# Mutating a minibinder against rifampin ADP-ribosyl transferase

Rifampin ADP-ribosyl transferase is a bacterial enzyme that inactivates the antibiotic rifampin. The site considered here combines helices bearing nonpolar and charged side chains with neighbouring loops and strands.

Target sequence: MSEILDAGPFFHGTKAALRVGDLLTPGFPSNYRPEILMNHVYFTSRLDGAGLAAEIIPGDGPPRVYEVEPTGEFEDDPNVTDKKFPGNPTRSFRSAAPLRIVAERDDWTRLTPEALETWRRRLTEMRDENAEIIN

The starting design, a 68-residue minibinder, meets this site mainly through its second and third helices.

Starting sequence: SKLYKELVEEIRQAFIGDERMFQFFKGIFKEVFKQMVDAGMTDEEIRKFHEIYLDGMVIIYREMMGNQ

Folding the sequences together gives this model.
Amino acid sequence: MSEILDAGPFFHGTKAALRVGDLLTPGFPSNYRPEILMNHVYFTSRLDGAGLAAEIIPGDGPPRVYEVEPTGEFEDDPNVTDKKFPGNPTRSFRSAAPLRIVAERDDWTRLTPEALETWRRRLTEMRDENAEIIN
Amino acid sequence: SKLYKELVEEIRQAFIGDERMFQFFKGIFKEVFKQMVDAGMTDEEIRKFHEIYLDGMVIIYREMMGNQ
């Protein structure tokens, strides 16, 4: 039996090494389009979604998932809310205010090596293709 | 397969209005779906992983679309 979790717990996947009490603040470059600054931080109540996001971030660092608390107002992610299914089935949210780090989690599902390789390869190709097209 | 088409349609709905990104994520899913079938996963297991993959696709898409 599953329930929709309206108040958390919430998670954020990253390769950054953070400490309990740290603030994750908007204003960082996009992982996939570095010319774009993110004015929101994104988080989810679905642990494994945060895990996937962490694993496929470009770069060599280990993926990490943190339990987080929003410090200000937040909203349902408009890209997934009220689409094919009513509500917010991926439980994805965003905030313009910082998230506070409250714990690191390690109990999330990892991709198989083959799936991870597919994701990373295809994302690298897209980034390289976009850069060449701009020129 | 009917499962493949069903799950691809979920990707299409998530990316309504952005055919380029739909085709990109569909391409990733096509490879990963084959891997799951070749590994002998049941339909139930494939559906569970699809939920995770779709979450990730949405996260990446938001970063690619930017200014937010």

All structures and binding outcomes below come from computation, and none has been measured. Each mutant is made from the current lead, the best design so far, and compared with it.

## 1. Arg62 to Lys

What happens when Arg62, in binder helix 3, becomes Lys?

The mutation is predicted to be neutral, and the starting design remains the lead. Both side chains rest against target Tyr42 and Asp77. Lysine gives up arginine's salt bridge to Asp77 and its contact with target Asn79, but hydrogen-bonds to target Ser92, which may compensate.

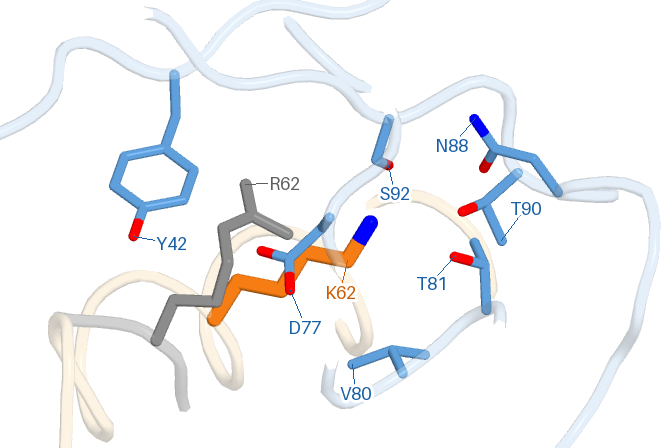
Arg62 to Lys, with the old side chain in gray, the new one in orange and target residues, including Tyr42, Asp77 and Ser92, in blue. Only one of the repeated predictions is pictured each time, with dashes for its possible hydrogen bonds; the text counts only contacts that most of the models share.

## 2. Ile60 to Val

How does the binder respond to shortening Ile60 to Val in helix 3?

This is predicted to be beneficial, and the mutant becomes the current lead. Isoleucine touches target Tyr32, Ile56, Trp119 and Leu123, whereas valine keeps only Ile56 and Leu123. Binder Asp55 also gains packing against target Arg46. The smaller side chain may let the helix settle more comfortably.

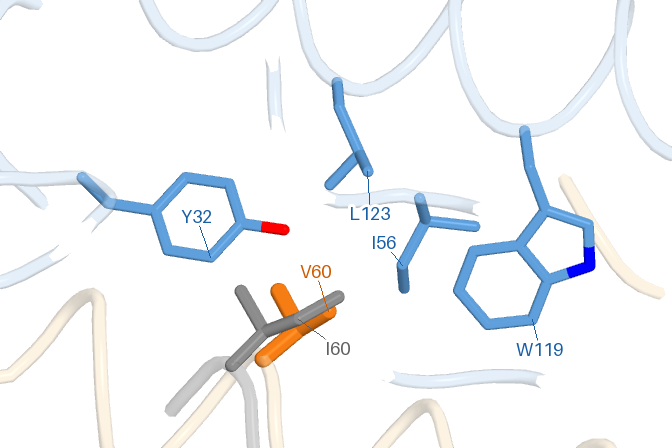
Ile60 to Val, beside target Tyr32, Ile56, Trp119 and Leu123.

## 3. Ile59 to Phe

What follows from changing the neighbouring binder residue, Ile59, to Phe?

The ring is predicted to be beneficial and is carried forward. Where isoleucine meets only target Ala53, phenylalanine also reaches Tyr32, Ile56 and Ile57, probably filling a nonpolar hollow. Elsewhere, binder Glu63 gains hydrogen bonds to target Ser30 and Asn31, while binder Asn67 loses its bond to target Asn79.

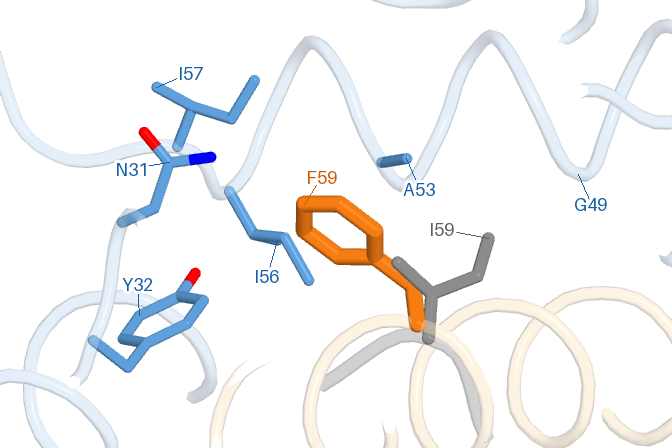
Ile59 to Phe, among target Tyr32, Ala53, Ile56 and Ile57.

## 4. Val32 to Leu and Ile52 to Leu

What is the joint effect of Val32 to Leu in binder helix 2 and Ile52 to Leu in helix 3?

Together they are predicted to be beneficial, so both enter the current lead. Binder Leu32 retains valine's contacts with target Ala115 and Thr118 and extends to Trp119. Binder Leu52 stays against target Asp48 and Leu52 but leaves Thr109. The added nonpolar contact with the tryptophan may help, though neither mutation can be credited alone.

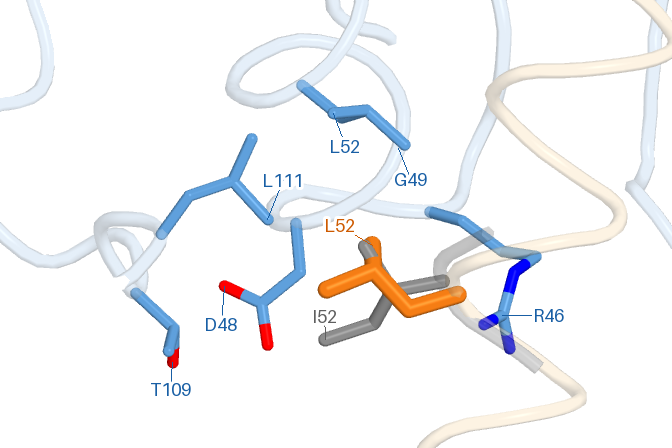
Binder Ile52 to Leu, near target Asp48, Leu52 and Thr109.

## 5. Phe59 to Leu

How does Phe59 to Leu, in binder helix 3, compare with the current lead?

It is predicted to be strongly deleterious, and Phe59 stays. Leucine keeps target Ala53 but loses Tyr32, Ile56 and Ile57, much like the earlier isoleucine. Nonpolar character alone seems insufficient without the ring's reach.

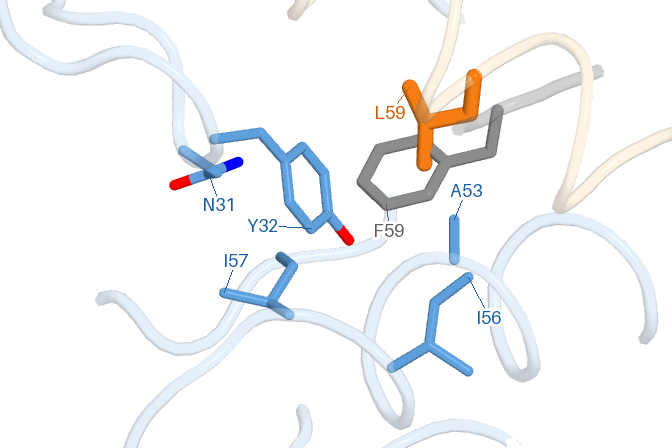
Phe59 to Leu, with target Tyr32, Ala53, Ile56 and Ile57.

## 6. Leu52 to Ala

What comes of trimming binder Leu52 to Ala in helix 3?

The mutation is predicted to be strongly deleterious and is dropped. Leucine lies against target Asp48 and Leu52, while alanine only grazes the latter. A methyl group probably leaves this patch poorly covered.

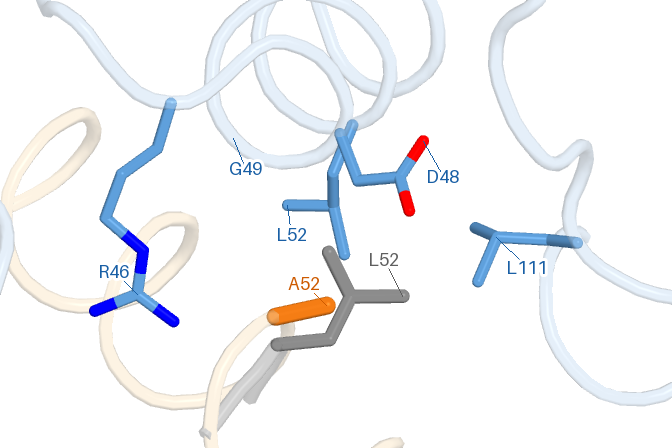
Binder Leu52 to Ala, facing target Asp48, Gly49 and Leu52.

## 7. Glu63 to Gln

What does removing a charge from binder helix 3, through Glu63 to Gln, do?

The change is predicted to be neutral, leaving Glu63 in place. Glutamine loses the side-chain hydrogen bond to target Ser30 but preserves the backbone one, along with bonds to Asn31 and packing against Asn31 and Tyr32. Shape and hydrogen bonding appear to matter more than charge here.

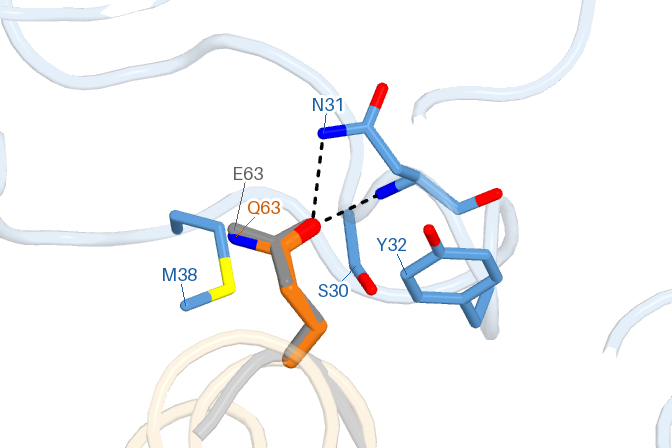
Glu63 to Gln, alongside target Ser30, Asn31 and Tyr32.

## 8. Met64 to Tyr

How does Met64 to Tyr, late in binder helix 3, fare?

Tyrosine is predicted to be neutral, so the current lead keeps methionine. Either residue contacts target Arg33 and Met126. The hydrogen bond to Arg33 comes from the binder's backbone and survives the swap, which may explain the tolerance.

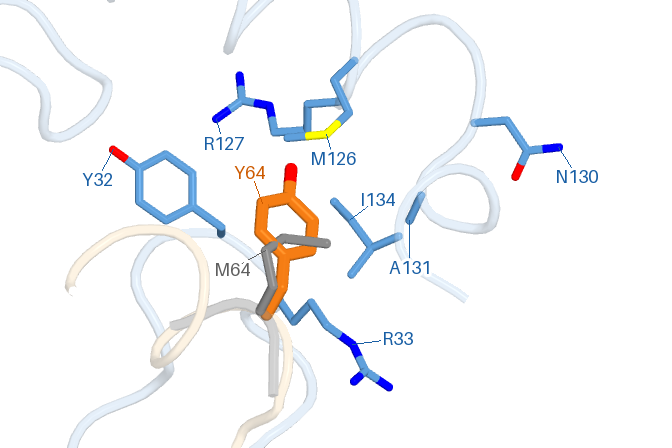
Met64 to Tyr, near target Tyr32, Arg33 and Met126.

## 9. Phe24 to Ile

What results from Phe24 to Ile in binder helix 2?

This mutation is predicted to be neutral and is not adopted. Phenylalanine spans target Arg122, Leu123 and Met126, but isoleucine reaches only Met126. New contacts elsewhere, including binder Leu54 with target Phe85 and binder Val60 with target Met126, may offset the loss.

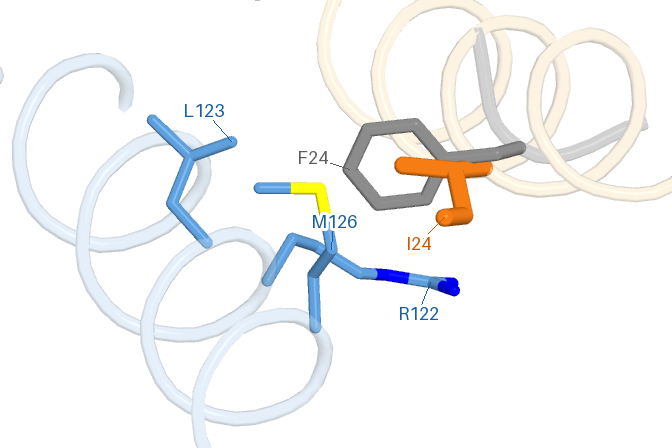
Phe24 to Ile, opposite target Arg122, Leu123 and Met126.

## 10. Tyr53 to Met and Val60 to Leu

Where does a mutant carrying Tyr53 to Met and Val60 to Leu, both in helix 3, stand?

The pair is predicted to be strongly deleterious, and neither is kept. Methionine touches target Trp119, as tyrosine does. Valine contacts only target Leu123 in the current lead, and leucine adds Ile56 and Trp119. Crowding at position 60 or loss of the tyrosine ring could be responsible, but this mutant cannot separate them.

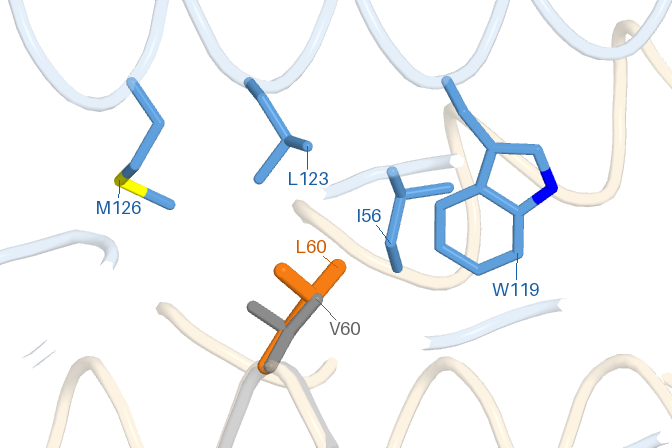
Val60 to Leu, with target Ile56, Trp119, Leu123 and Met126.

## 11. Gly66 to Leu

What is the effect of Gly66 to Leu in the binder's terminal loop?

It is predicted to be deleterious, so glycine remains. Glycine lightly brushes target Ile36, Met38, Tyr42 and Asn79. Leucine settles against Met38, but binder Asn67 loses its own Met38 contact and its hydrogen bond to the backbone of target Leu37. The new side chain may displace its neighbour.

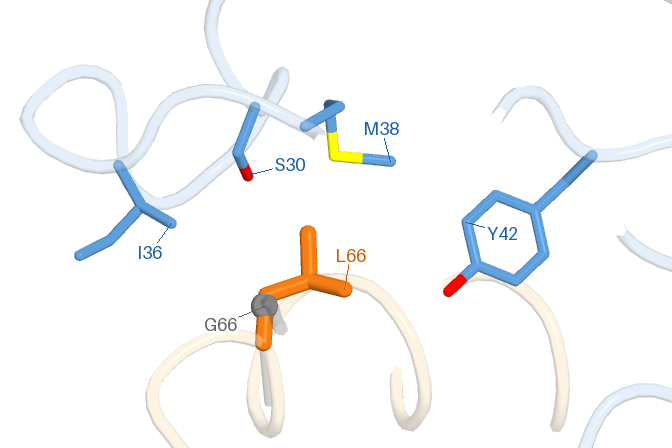
Gly66 to Leu, beside target Ile36, Met38 and Tyr42.

## 12. Phe24 to Leu and Gly66 to Ile

What happens when Phe24 to Leu in binder helix 2 accompanies Gly66 to Ile in the loop?

The combination is predicted to be deleterious, and the current lead stands. Binder Leu24 holds target Arg122 and Met126 but loses Leu123. Binder Ile66 meets target Met38, while binder Asn67 again parts from target Leu37 and Met38. The resemblance to Gly66 to Leu suggests a loop effect, although neither mutation is isolated.

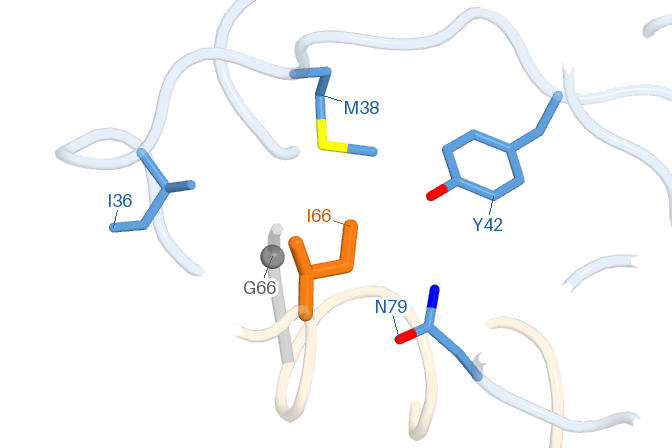
Gly66 to Ile, near target Ile36, Met38, Tyr42 and Asn79.

## 13. Gly66 to Tyr

How does the same binder loop respond to Gly66 to Tyr?

The mutation is predicted to be deleterious and is set aside. Tyrosine contacts target Ile36, Met38, Asn39 and Tyr42, and hydrogen-bonds to Asn39 and His40. Yet binder Asn67 loses target Met38 and its bonds to the Leu37 and Asn39 backbones. Glycine's small size or flexibility may be what allows Asn67 to dock.

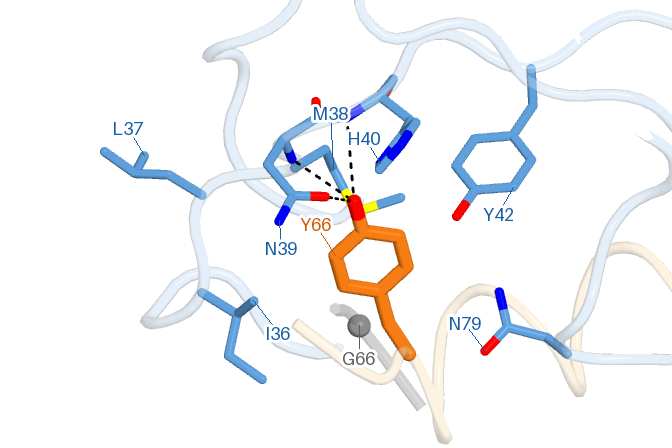
Gly66 to Tyr, among target Ile36, Met38, Asn39, His40 and Tyr42.

## 14. Gln35 to Glu

What does adding a charge to binder helix 2, through Gln35 to Glu, do?

Glutamate is predicted to be neutral, and Gln35 is retained. Packing against target Glu114 and the hydrogen bond to Thr118 persist. The bond to target Ala115's backbone disappears, and the new charge lies near the like charge of Glu114. These contacts do not explain the lack of a penalty.

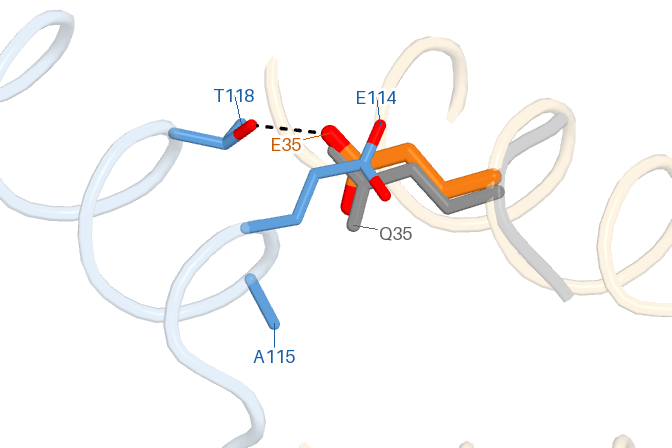
Gln35 to Glu, next to target Glu114, Ala115 and Thr118.

## 15. Phe15 to Glu and Leu32 to Asn

How do Phe15 to Glu in binder helix 1 and Leu32 to Asn in helix 2 fare together?

They are predicted to be deleterious and are not carried forward. Phenylalanine leans on target Lys84, which glutamate scarcely reaches. Asparagine keeps target Ala115 but trades packing against Thr118 and Trp119 for a hydrogen bond to Trp119. Helix 3 also loses contacts with target Lys84 and Phe85. Reduced nonpolar burial at either position is a plausible cause.

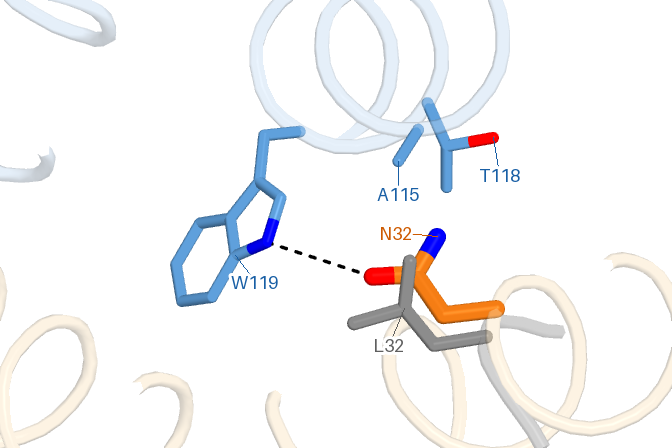
Leu32 to Asn, facing target Ala115, Thr118 and Trp119.

## 16. Val60 to Met

What follows from lengthening Val60 to Met in binder helix 3?

Methionine is predicted to be deleterious, so valine stays. It reaches beyond target Leu123 to Tyr32, Ile56 and Trp119. Meanwhile binder Glu63 loses a hydrogen bond to target Asn31, and binder Asn67 loses target Leu37 and Met38. As with isoleucine and possibly leucine, extra bulk may disturb how the helix sits.

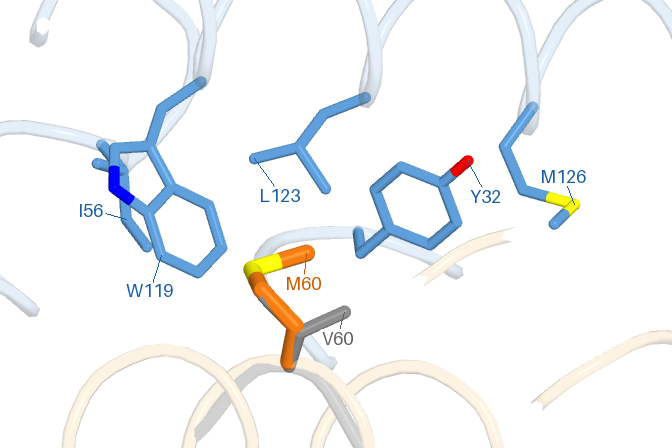
Val60 to Met, among target Tyr32, Ile56, Trp119 and Leu123.

## What this target wants from a binder

The best design overall is mutant 4, which carries Val32 to Leu, Ile52 to Leu, Ile59 to Phe and Ile60 to Val. It is predicted to be far better than the start, and its interface is modelled with confidence.

Final sequence: SKLYKELVEEIRQAFIGDERMFQFFKGIFKELFKQMVDAGMTDEEIRKFHELYLDGMVFVYREMMGNQ

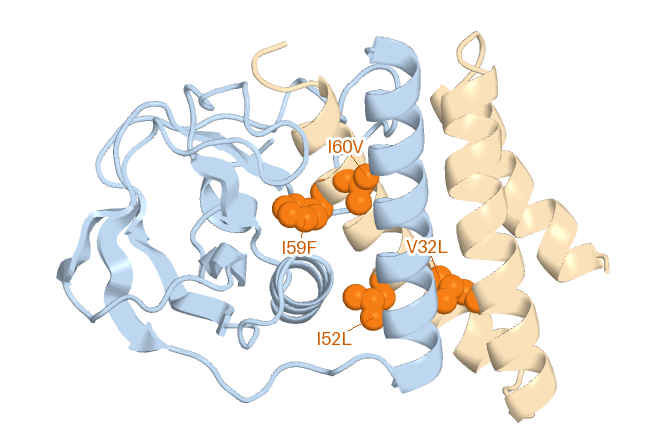
The whole final complex, with the target in pale blue, the binder in pale orange and side chains that differ from the start as orange spheres.

The predictions favor a carefully sized nonpolar face on binder helix 3. This means an aromatic ring at 59 against target Tyr32, Ala53, Ile56 and Ile57, a leucine-sized residue at 52 against target Asp48 and Leu52, and a compact valine at 60. On helix 2 they favor leucine at 32 beside target Trp119, though that evidence comes only from paired mutations.

Around this core, binder Glu31, Asp55 and Arg62 form modelled salt bridges, and binder positions 24, 35, 62, 63 and 64 each tolerate the single mutation tried. The predictions argue against losing the ring at 59, shrinking 52 to alanine, enlarging 60, making 15 and 32 polar together, or replacing Gly66 with a bulky residue, even one that makes new contacts.